# Side-chain requirements of a minibinder against the Avibacterium terminase small subunit

The target, all or part of the terminase small subunit from Avibacterium, has the sequence: MPRLRSEELTPRKAAFVQKYIELGNAAEAYRATHANAANMQPHSLRARASNLINDYRVYYRIKDLIAEKRKRGEKLPHFNGRPEFNEE

The starting design, a 94-residue minibinder, has the sequence: GKNLSRREKRRVKREAKRLARRYVRRAIRRILRNPSTPDREIKRIFKRIIKRLARWVLKNGSADMAWPLIYPLIDYVEDMMEELQMYLKRLRAQ

Structure prediction before any mutation:
């Protein structure tokens, strides 16, 4: 079976990254970008969102965007539960 | 629903993941044999996989484990579908 993955994020993961940078809350970003999340219990939602941030392509895209916005002096939210994203 | 031991829940979880990988691999191979398959048909095939997996988990799991197991399986199947669609777009662009 051929290797399907590239360095480009899938559309759903890219949308998650955008919402996460906007909201600073992974569970709410996951809910906003995943149709199956509509009636998900809070602990399941937090678990799914945490797992998504730990995808290395997602994680490093978030870090790069945070660093870029800080260099430009652009507004960032507080990132709940991720002190490494709140460090300058 | 069933009442399952902690060991039985781990077994159901492992089997569900194995089935998900099997169904997704078969779908990818099928579609790559006909790479002009349109996106709407690819979506239909992968939605059928999700329904099959959800039925299996609901039949073989316990009430407390069913949806916490089904949600990550849906994510996996949908992620793999999008990876396949992106791969096909790259092939068509060559």
């Amino acid at each position: 079976m051929p290797r399907l993955r590239s360095e480009e994020l899938t559309p759903r993961k890219a949308a998650f990254v955008q919402k996460y940078i906007e909201l600073g809350n992974a569970a709410e970003a996951y809910r906003a970008t995943h149709a199956n999340a509509a009636n998900m219990q809070p602990h399941s939602l937090r678990a799914r969102a945490s797992n998504l941030i730990n995808d290395y392509r997602v994680y490093y895209r978030i870090k790069d965007l945070i660093a870029e916005k800080r260099k430009r002096g652009e507004k960032l939210p507080h990132f709940n539960g991720r002190p490494e994203f709140n460090e300058e | 629903g069933k009442n399952l031991s902690r060991r039985e829940k781990r077994r159901v979880k492992r089997e569900a993941k194995r089935l998900a990988r099997r169904y997704v691999r078969r779908a990818i191979r099928r579609i790559l044999r006909n790479p002009s398959t349109p996106d709407r048909e690819i979506k239909r095939i992968f939605k059928r996989i999700i329904k099959r997996l959800a039925r299996w988990v609901l039949k073989n799991g316990s009430a407390d484990m069913a949806w916490p197991l089904i949600y990550p399986l849906i994510d996996y199947v949908e992620d793999m579908m999008e990876e396949l669609q992106m791969y096909l777009k790259r092939l068509r662009a060559q």

The site combines the target's N-terminal loop with a neighbouring helical surface that bears the basic residues Arg12, Lys13 and Arg48. The binder's third helix runs across both regions, while its first helix meets the tip of the loop. All structures and changes in binding described here come from computation rather than experiment.

Each variant is made from, and compared with, the best design so far, called the working design. Target residues are identified as such below; all others belong to the binder.

## The third helix and its partners

The first swap, Arg90→Met, replaces a residue near the end of the third helix that hydrogen-bonds to target Ser6 and the backbone of target Leu4. The predicted outlook for binding is negative, so the starting sequence remains the working design. Met90 finds no lasting partner, although Tyr71 gains a contact with target Ser44. The exposed loop probably needs a hydrogen-bond donor here, which the methionine side chain lacks.

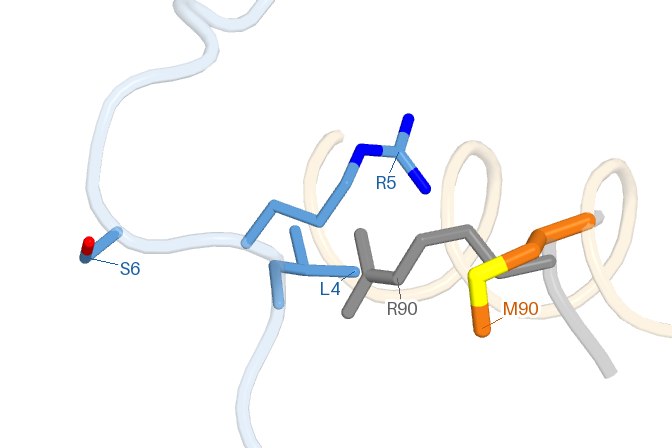
Arg90→Met beside target Leu4, Arg5 and Ser6, with the old side chain in gray, the new one in orange and target residues in blue. Dashes in these pictures mark polar contacts in a single prediction; the text follows the consensus of the predictions, so the two can differ.

Asp79→Gln alters a mid-helix residue that forms salt bridges with target Arg12 and Lys13. According to the prediction, it makes the binder far worse at holding the target. No reliable bound arrangement emerges, so new contacts cannot be assigned. Glutamine is polar but longer and uncharged, which suggests that polarity alone does not satisfy this basic pair.

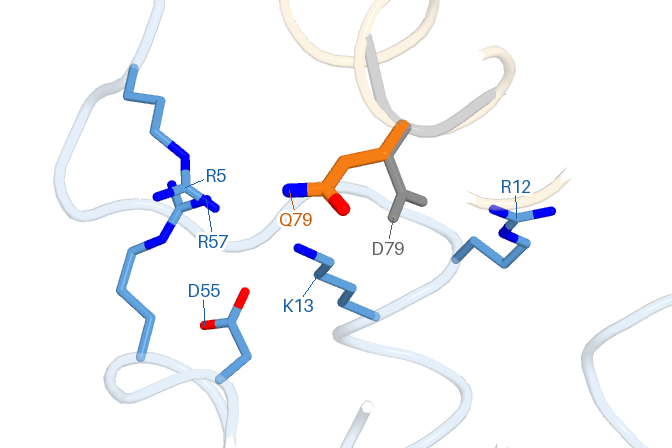
Asp79→Gln, laid onto the earlier design's pose, near target Arg12, Lys13 and Arg57.

In Ile74→Thr/Glu82→Leu/Met86→Val/Arg90→Val, the original residues touch, respectively, target Asn36, target Thr10 to Arg12, target Glu8 to Pro11, and target Leu4 and Ser6. When these swaps enter the working design, predicted binding declines sharply. The binder can no longer be placed with confidence. Lost hydrogen bonds and shorter reach along the loop may both contribute, but no single swap can be blamed.

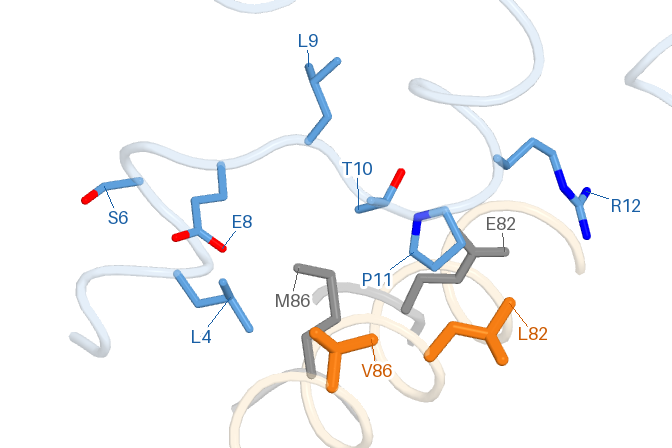
Met86→Val and Glu82→Leu beside the target stretch from Glu8 to Arg12.

Asn34→Arg/Asp75→Pro/Lys89→Arg changes two residues without steady target contacts, together with Asp75, which pairs with target Arg12 and Arg48 and hydrogen-bonds to target Tyr30 and Asn36. In the model, this variant looks like a far worse binder than the working design. Its bound geometry is uncertain. Proline is the likeliest cause, since it removes the carboxylate and tends to distort helices, though its effect is not isolated.

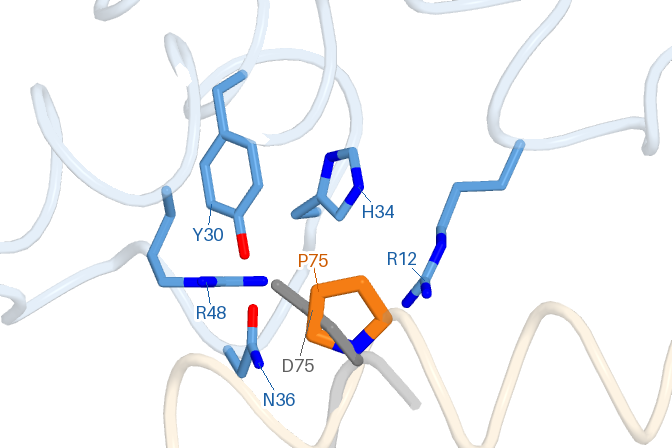
Asp75→Pro, laid onto the earlier design's pose, among target Arg12, Tyr30, Asn36 and Arg48.

Glu82→Val replaces only the glutamate that lies against target Thr10 and Pro11 and hydrogen-bonds to the backbone of target Arg12. The computed consequence is greatly weakened binding. There is no trustworthy complex to inspect. A carboxylate suits the exposed backbone amides at the start of a target helix, so the likely problem is that valine cannot bond to them; it is also a poorer helix former.

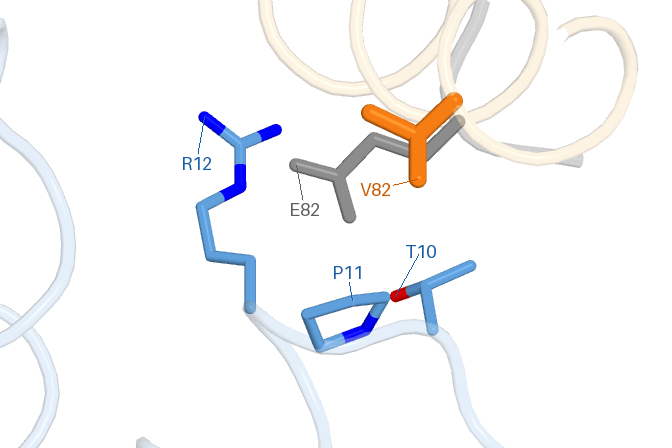
Glu82→Val beside target Thr10, Pro11 and Arg12.

## The flanks at the target's N-terminus and Met40

Tyr87→Lys exchanges an aromatic ring resting against target Pro2 and Leu4 for a flexible, charged chain. I would call this a loss for predicted binding. Lys87 still touches target Leu4 and gains a hydrogen bond to the backbone of target Arg3, but leaves target Pro2. Nearby, Ile28 shifts from target Met1 to target Pro2, and Arg90 loses its bond to target Ser6. The new hydrogen bond apparently does not repay the loss of the ring's broad surface.

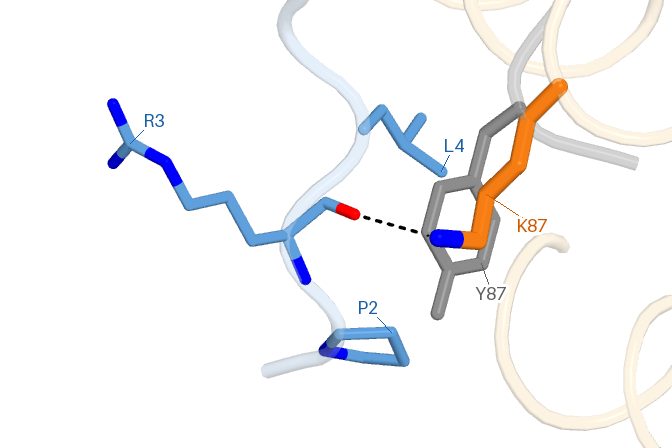
Tyr87→Lys beside target Pro2, Arg3 and Leu4.

On the opposite flank, Tyr71→Ile/Pro72→Ile/Ile74→Phe replaces residues touching target Met40, Arg48 and Asn36, respectively. The computed binding outlook is strongly negative. The model gives no dependable placement. All the replacements are hydrophobic, so greasy side chains alone seem insufficient here, although their separate effects are unknown.

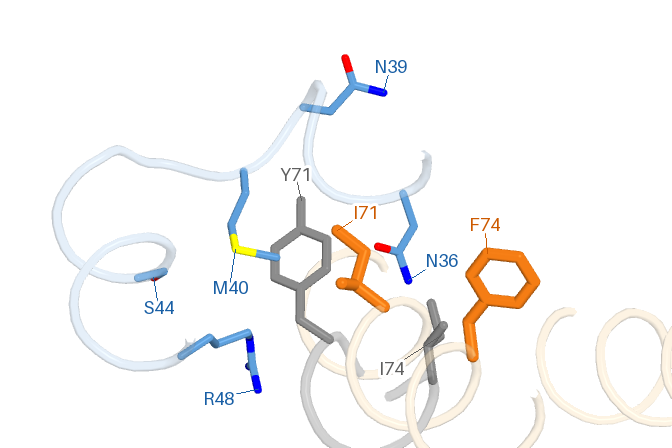
Tyr71→Ile and Ile74→Phe near target Asn36, Met40 and Arg48.

Arg25→Asp/Pro38→Ser/Gly61→Ala reverses the charge of a first-helix residue touching target Met1 and alters two loop residues with no steady target contact. The prediction is that the binder becomes better at holding the target, and this variant becomes the working design. Asp25 stays against target Met1, Arg29 joins it, and neither loop residue engages. Less positive charge near a basic target could help, as could altered loop flexibility, but the credit cannot be divided.

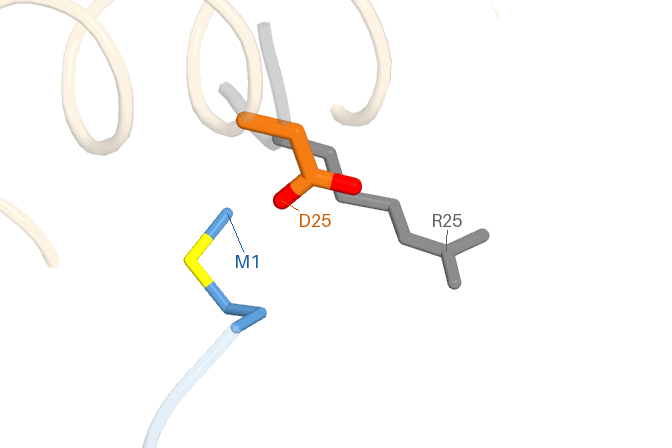
Arg25→Asp beside target Met1.

Asp25→Arg/Tyr71→Gly/Pro72→Glu/Met81→Arg restores the arginine beside target Met1. It also replaces Tyr71, now against target Met40 and Ser44, Pro72, against target Arg48, and Met81, which has no steady partner. With these swaps in the working design, modelled binding falls steeply. Gly71 makes a backbone hydrogen bond to target Asn36, Glu72 only grazes target Arg48, Arg29 leaves target Met1, and Glu78 loses its salt bridge to target Arg12. Trading the ring for a helix-weakening glycine is one plausible cause among several.

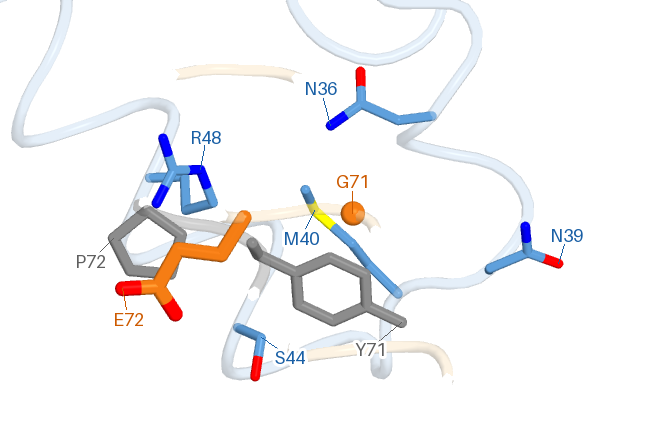
Tyr71→Gly and Pro72→Glu near target Asn36, Met40, Ser44 and Arg48.

Tyr71→Phe/Pro72→Glu/Asp79→Tyr changes the same neighbours of target Met40, Ser44 and Arg48, along with the aspartate bridging target Arg12 and Lys13. The variant looks, by prediction, like a much poorer binder than the working design. Its contacts cannot be read reliably. The result agrees with the earlier removal of charge at position 79, though the other swaps may add to it.

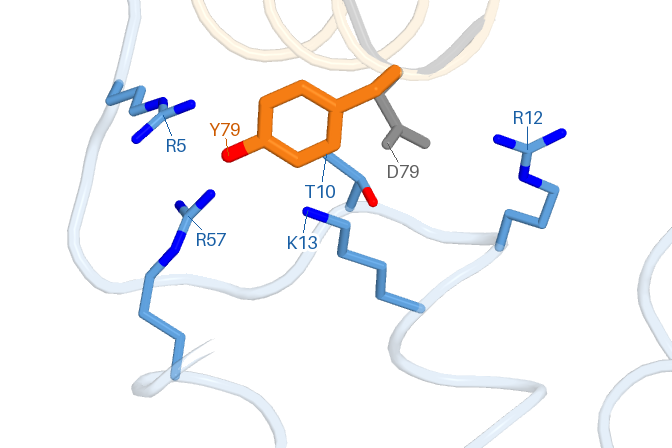
Asp79→Tyr, laid onto the earlier design's pose, near target Arg12, Lys13 and Arg57.

Tyr71→Arg/Ile74→Leu/Asp75→Ala/Asp79→Ala replaces residues touching target Met40, Ser44 and Asn36, plus the aspartates that engage target Arg12, Lys13 and Arg48. The expected consequence is severely weakened binding. No convincing complex is obtained. Removing two acids while adding an arginine probably spoils the charge match with this basic surface.

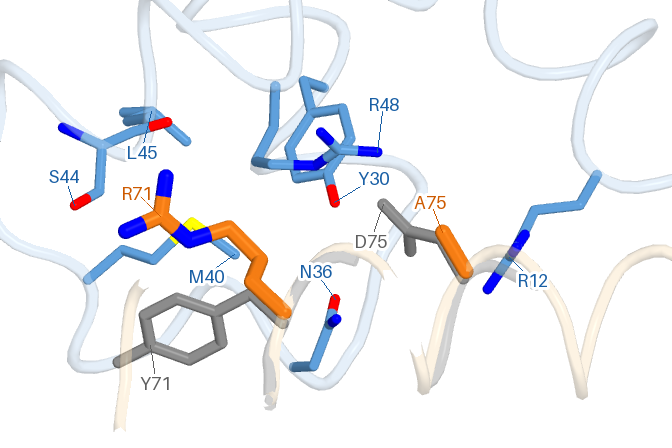
Asp75→Ala and Tyr71→Arg, laid onto the earlier design's pose, near target Arg12, Tyr30, Met40 and Arg48.

## The start of the third helix and the first-helix contacts

Pro68→Asp alters a residue early in the third helix that has no persistent contact with the target. I would call it a win for predicted binding, and it is carried into the working design. Asp68 hydrogen-bonds to target His43 and Ser44. A short acceptor side chain seems to extend the interface onto this polar patch, and removing proline may also benefit the helix.

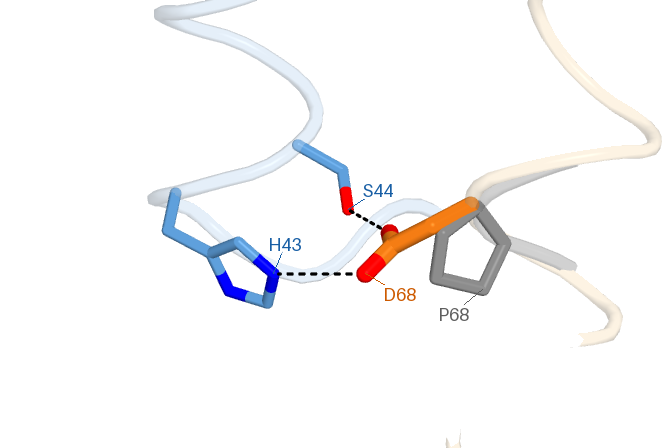
Pro68→Asp beside target His43 and Ser44.

Ala63→Pro falls in the preceding loop, where alanine does not engage the target. The predicted outlook is neutral, and the working design keeps Ala63. Pro63 makes no steady contact either, so the position is probably too remote for this swap to matter.

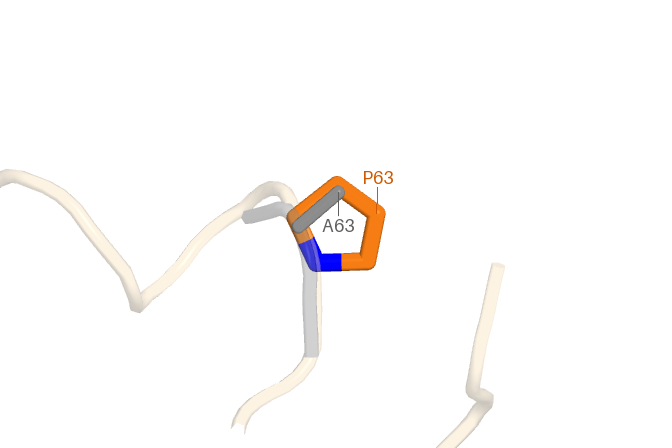
Ala63→Pro, with no target residue close enough to be drawn.

Asp25→Lys/Arg29→Ile/Asp68→Ser/Leu84→Ile changes two neighbours of target Met1, the partner of target His43 and Ser44, and a leucine against target Leu4. According to the prediction, the binder becomes far worse at holding the target. Lys25 and Ile84 retain their contacts, but Ile29 and Ser68 disengage, and Asp79 loses its salt bridge to target Lys13. Undoing the contacts gained at positions 29 and 68 may explain part of the decline.

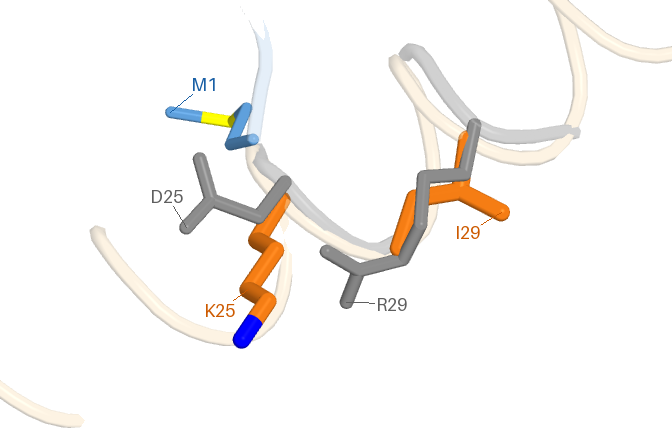
Asp25→Lys and Arg29→Ile beside target Met1.

In Ile28→Leu/Ile74→Leu/Asp79→Ser, the first isoleucine touches target Met1 and Leu4, the second touches target Asn36, and the aspartate pairs with target Arg12 and Lys13. When the swaps are introduced, computed binding drops sharply. The binder's position becomes uncertain. The leucine swaps are chemically conservative, which points, without proof, to the missing carboxylate at position 79.

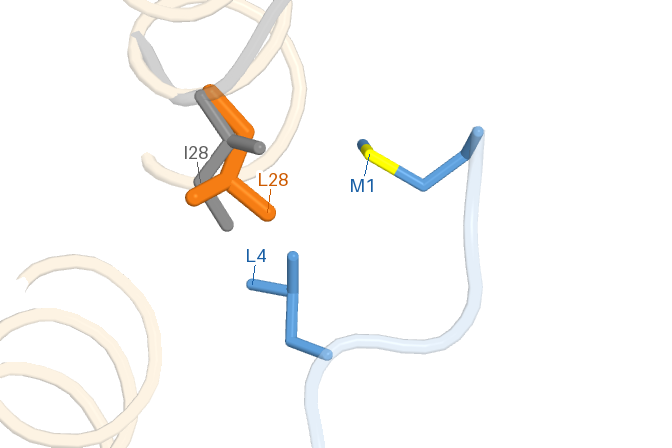
Ile28→Leu, laid onto the earlier design's pose, beside target Met1 and Leu4.

## The surface around target Met40, Arg48 and Arg12

Tyr71→Leu isolates the tyrosine, which in the current working design lies against target Met40, Ser44 and Arg48. The modelled variant looks like a far worse binder. Leu71 keeps target Met40 but otherwise touches target Asn36 and Asn39. Despite some contacts gained elsewhere, Asp75 loses its salt bridge to target Arg48, and Ile74 leaves target Asn36. The tyrosine may therefore help hold that arginine in place for Asp75.

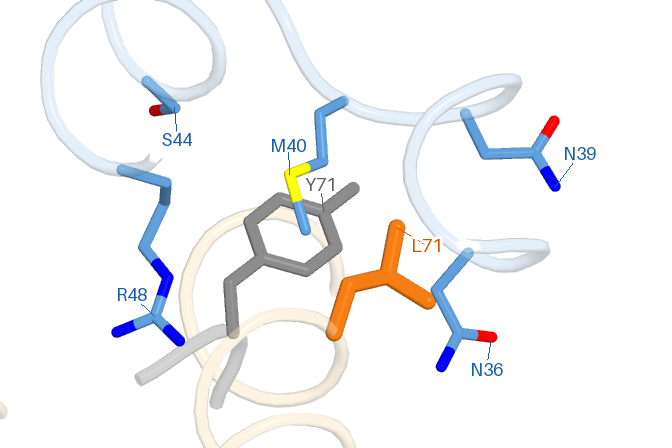
Tyr71→Leu among target Asn36, Asn39, Met40, Ser44 and Arg48.

Tyr71→Phe removes only the hydroxyl from the same residue. The predicted consequence is weakened binding, though less so than with leucine. Phe71 also touches target Asn36, Asn39 and Met40, giving up target Ser44 and Arg48, but the Asp75 salt bridge survives. The comparison suggests that both the ring and its hydroxyl contribute.

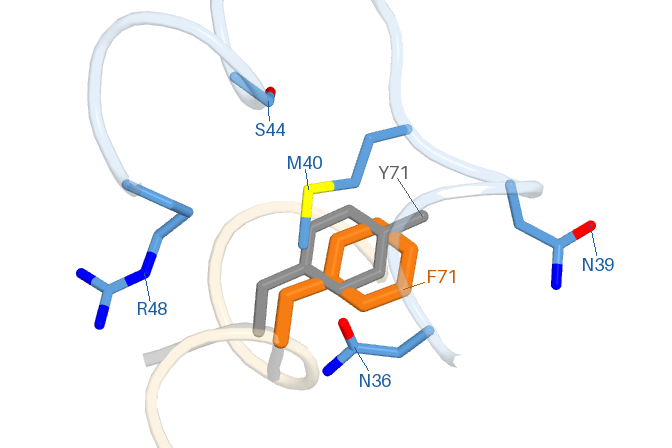
Tyr71→Phe among target Asn36, Asn39, Met40, Ser44 and Arg48.

Met65→Trp/Pro72→Glu/Ile74→Thr/Glu78→Tyr replaces a methionine without a steady partner, the neighbours of target Arg48 and Asn36, and a glutamate salt-bridged to target Arg12. On the prediction, I would call this a winner for binding, and all four swaps are kept. Trp65 remains unengaged, Glu72 and Thr74 retain their predecessors' contacts, and Tyr78 lies against target Arg12 without the salt bridge. The contacts alone do not explain the gain. An aromatic ring can interact favorably with arginine, and Glu72 adds negative charge near target Arg48, but neither effect is isolated. Glu72 and Thr74 each appeared earlier in variants that fared badly, showing that a combined result is no verdict on each swap.

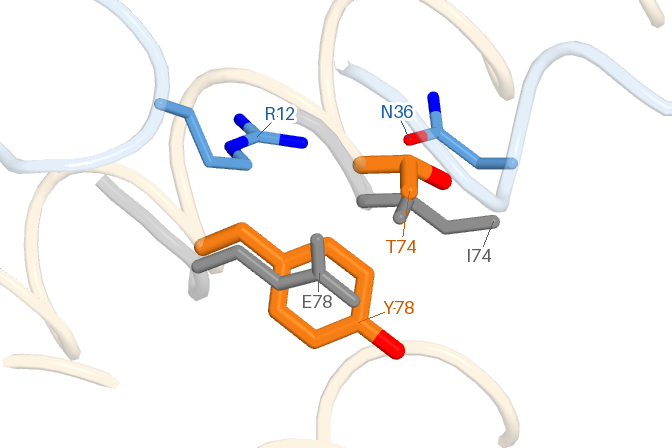
Glu78→Tyr and Ile74→Thr beside target Arg12 and Asn36.

## The interface as a whole

This last variant is the best design overall, with a confidently modelled interface and far better predicted binding than the start. It carries Arg25→Asp/Pro38→Ser/Gly61→Ala, Pro68→Asp and Met65→Trp/Pro72→Glu/Ile74→Thr/Glu78→Tyr.

Its sequence is: GKNLSRREKRRVKREAKRLARRYVDRAIRRILRNPSTSDREIKRIFKRIIKRLARWVLKNASADWAWDLIYELTDYVYDMMEELQMYLKRLRAQ

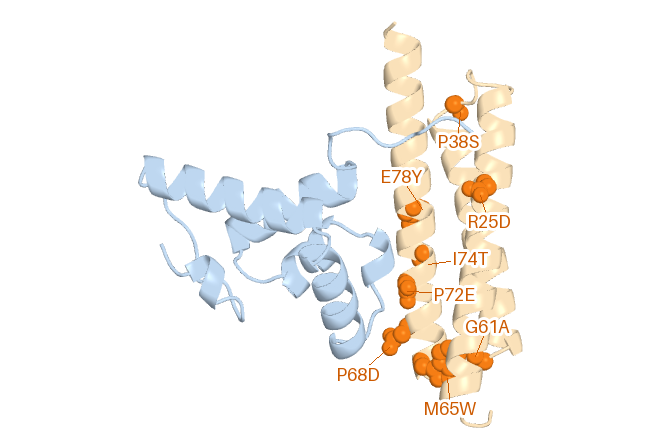
The final complex, with the target in pale blue, the binder in pale orange and side chains that differ from the start as orange spheres.

The predictions favor a helix that presents an acidic face to target Arg12, Lys13 and Arg48. Asp75, Asp79 and Glu82 form its centre, each making a salt bridge with target Arg12 in the final model. Single swaps support Asp79 and Glu82, whereas the case for Asp75 rests on its contacts and on combined swaps.

On one flank, the predictions favor aspartate at position 68 to hydrogen-bond with target Ser44, and tyrosine at 71 against target Met40, Ser44 and Arg48. On the other, they favor the ring of Tyr87 and the hydrogen-bond donor Arg90 along the target's N-terminal loop, where Ile28, Leu32, Leu84 and Met86 supply nonpolar contacts. Asp25, Glu72, Thr74 and Tyr78 are supported only as members of their groups.

The changes to avoid, on these predictions, are neutralising the central acids, putting proline in the middle of the contact helix, replacing Tyr71 even with phenylalanine, and giving up the ring at position 87 or the hydrogen bonds at position 90.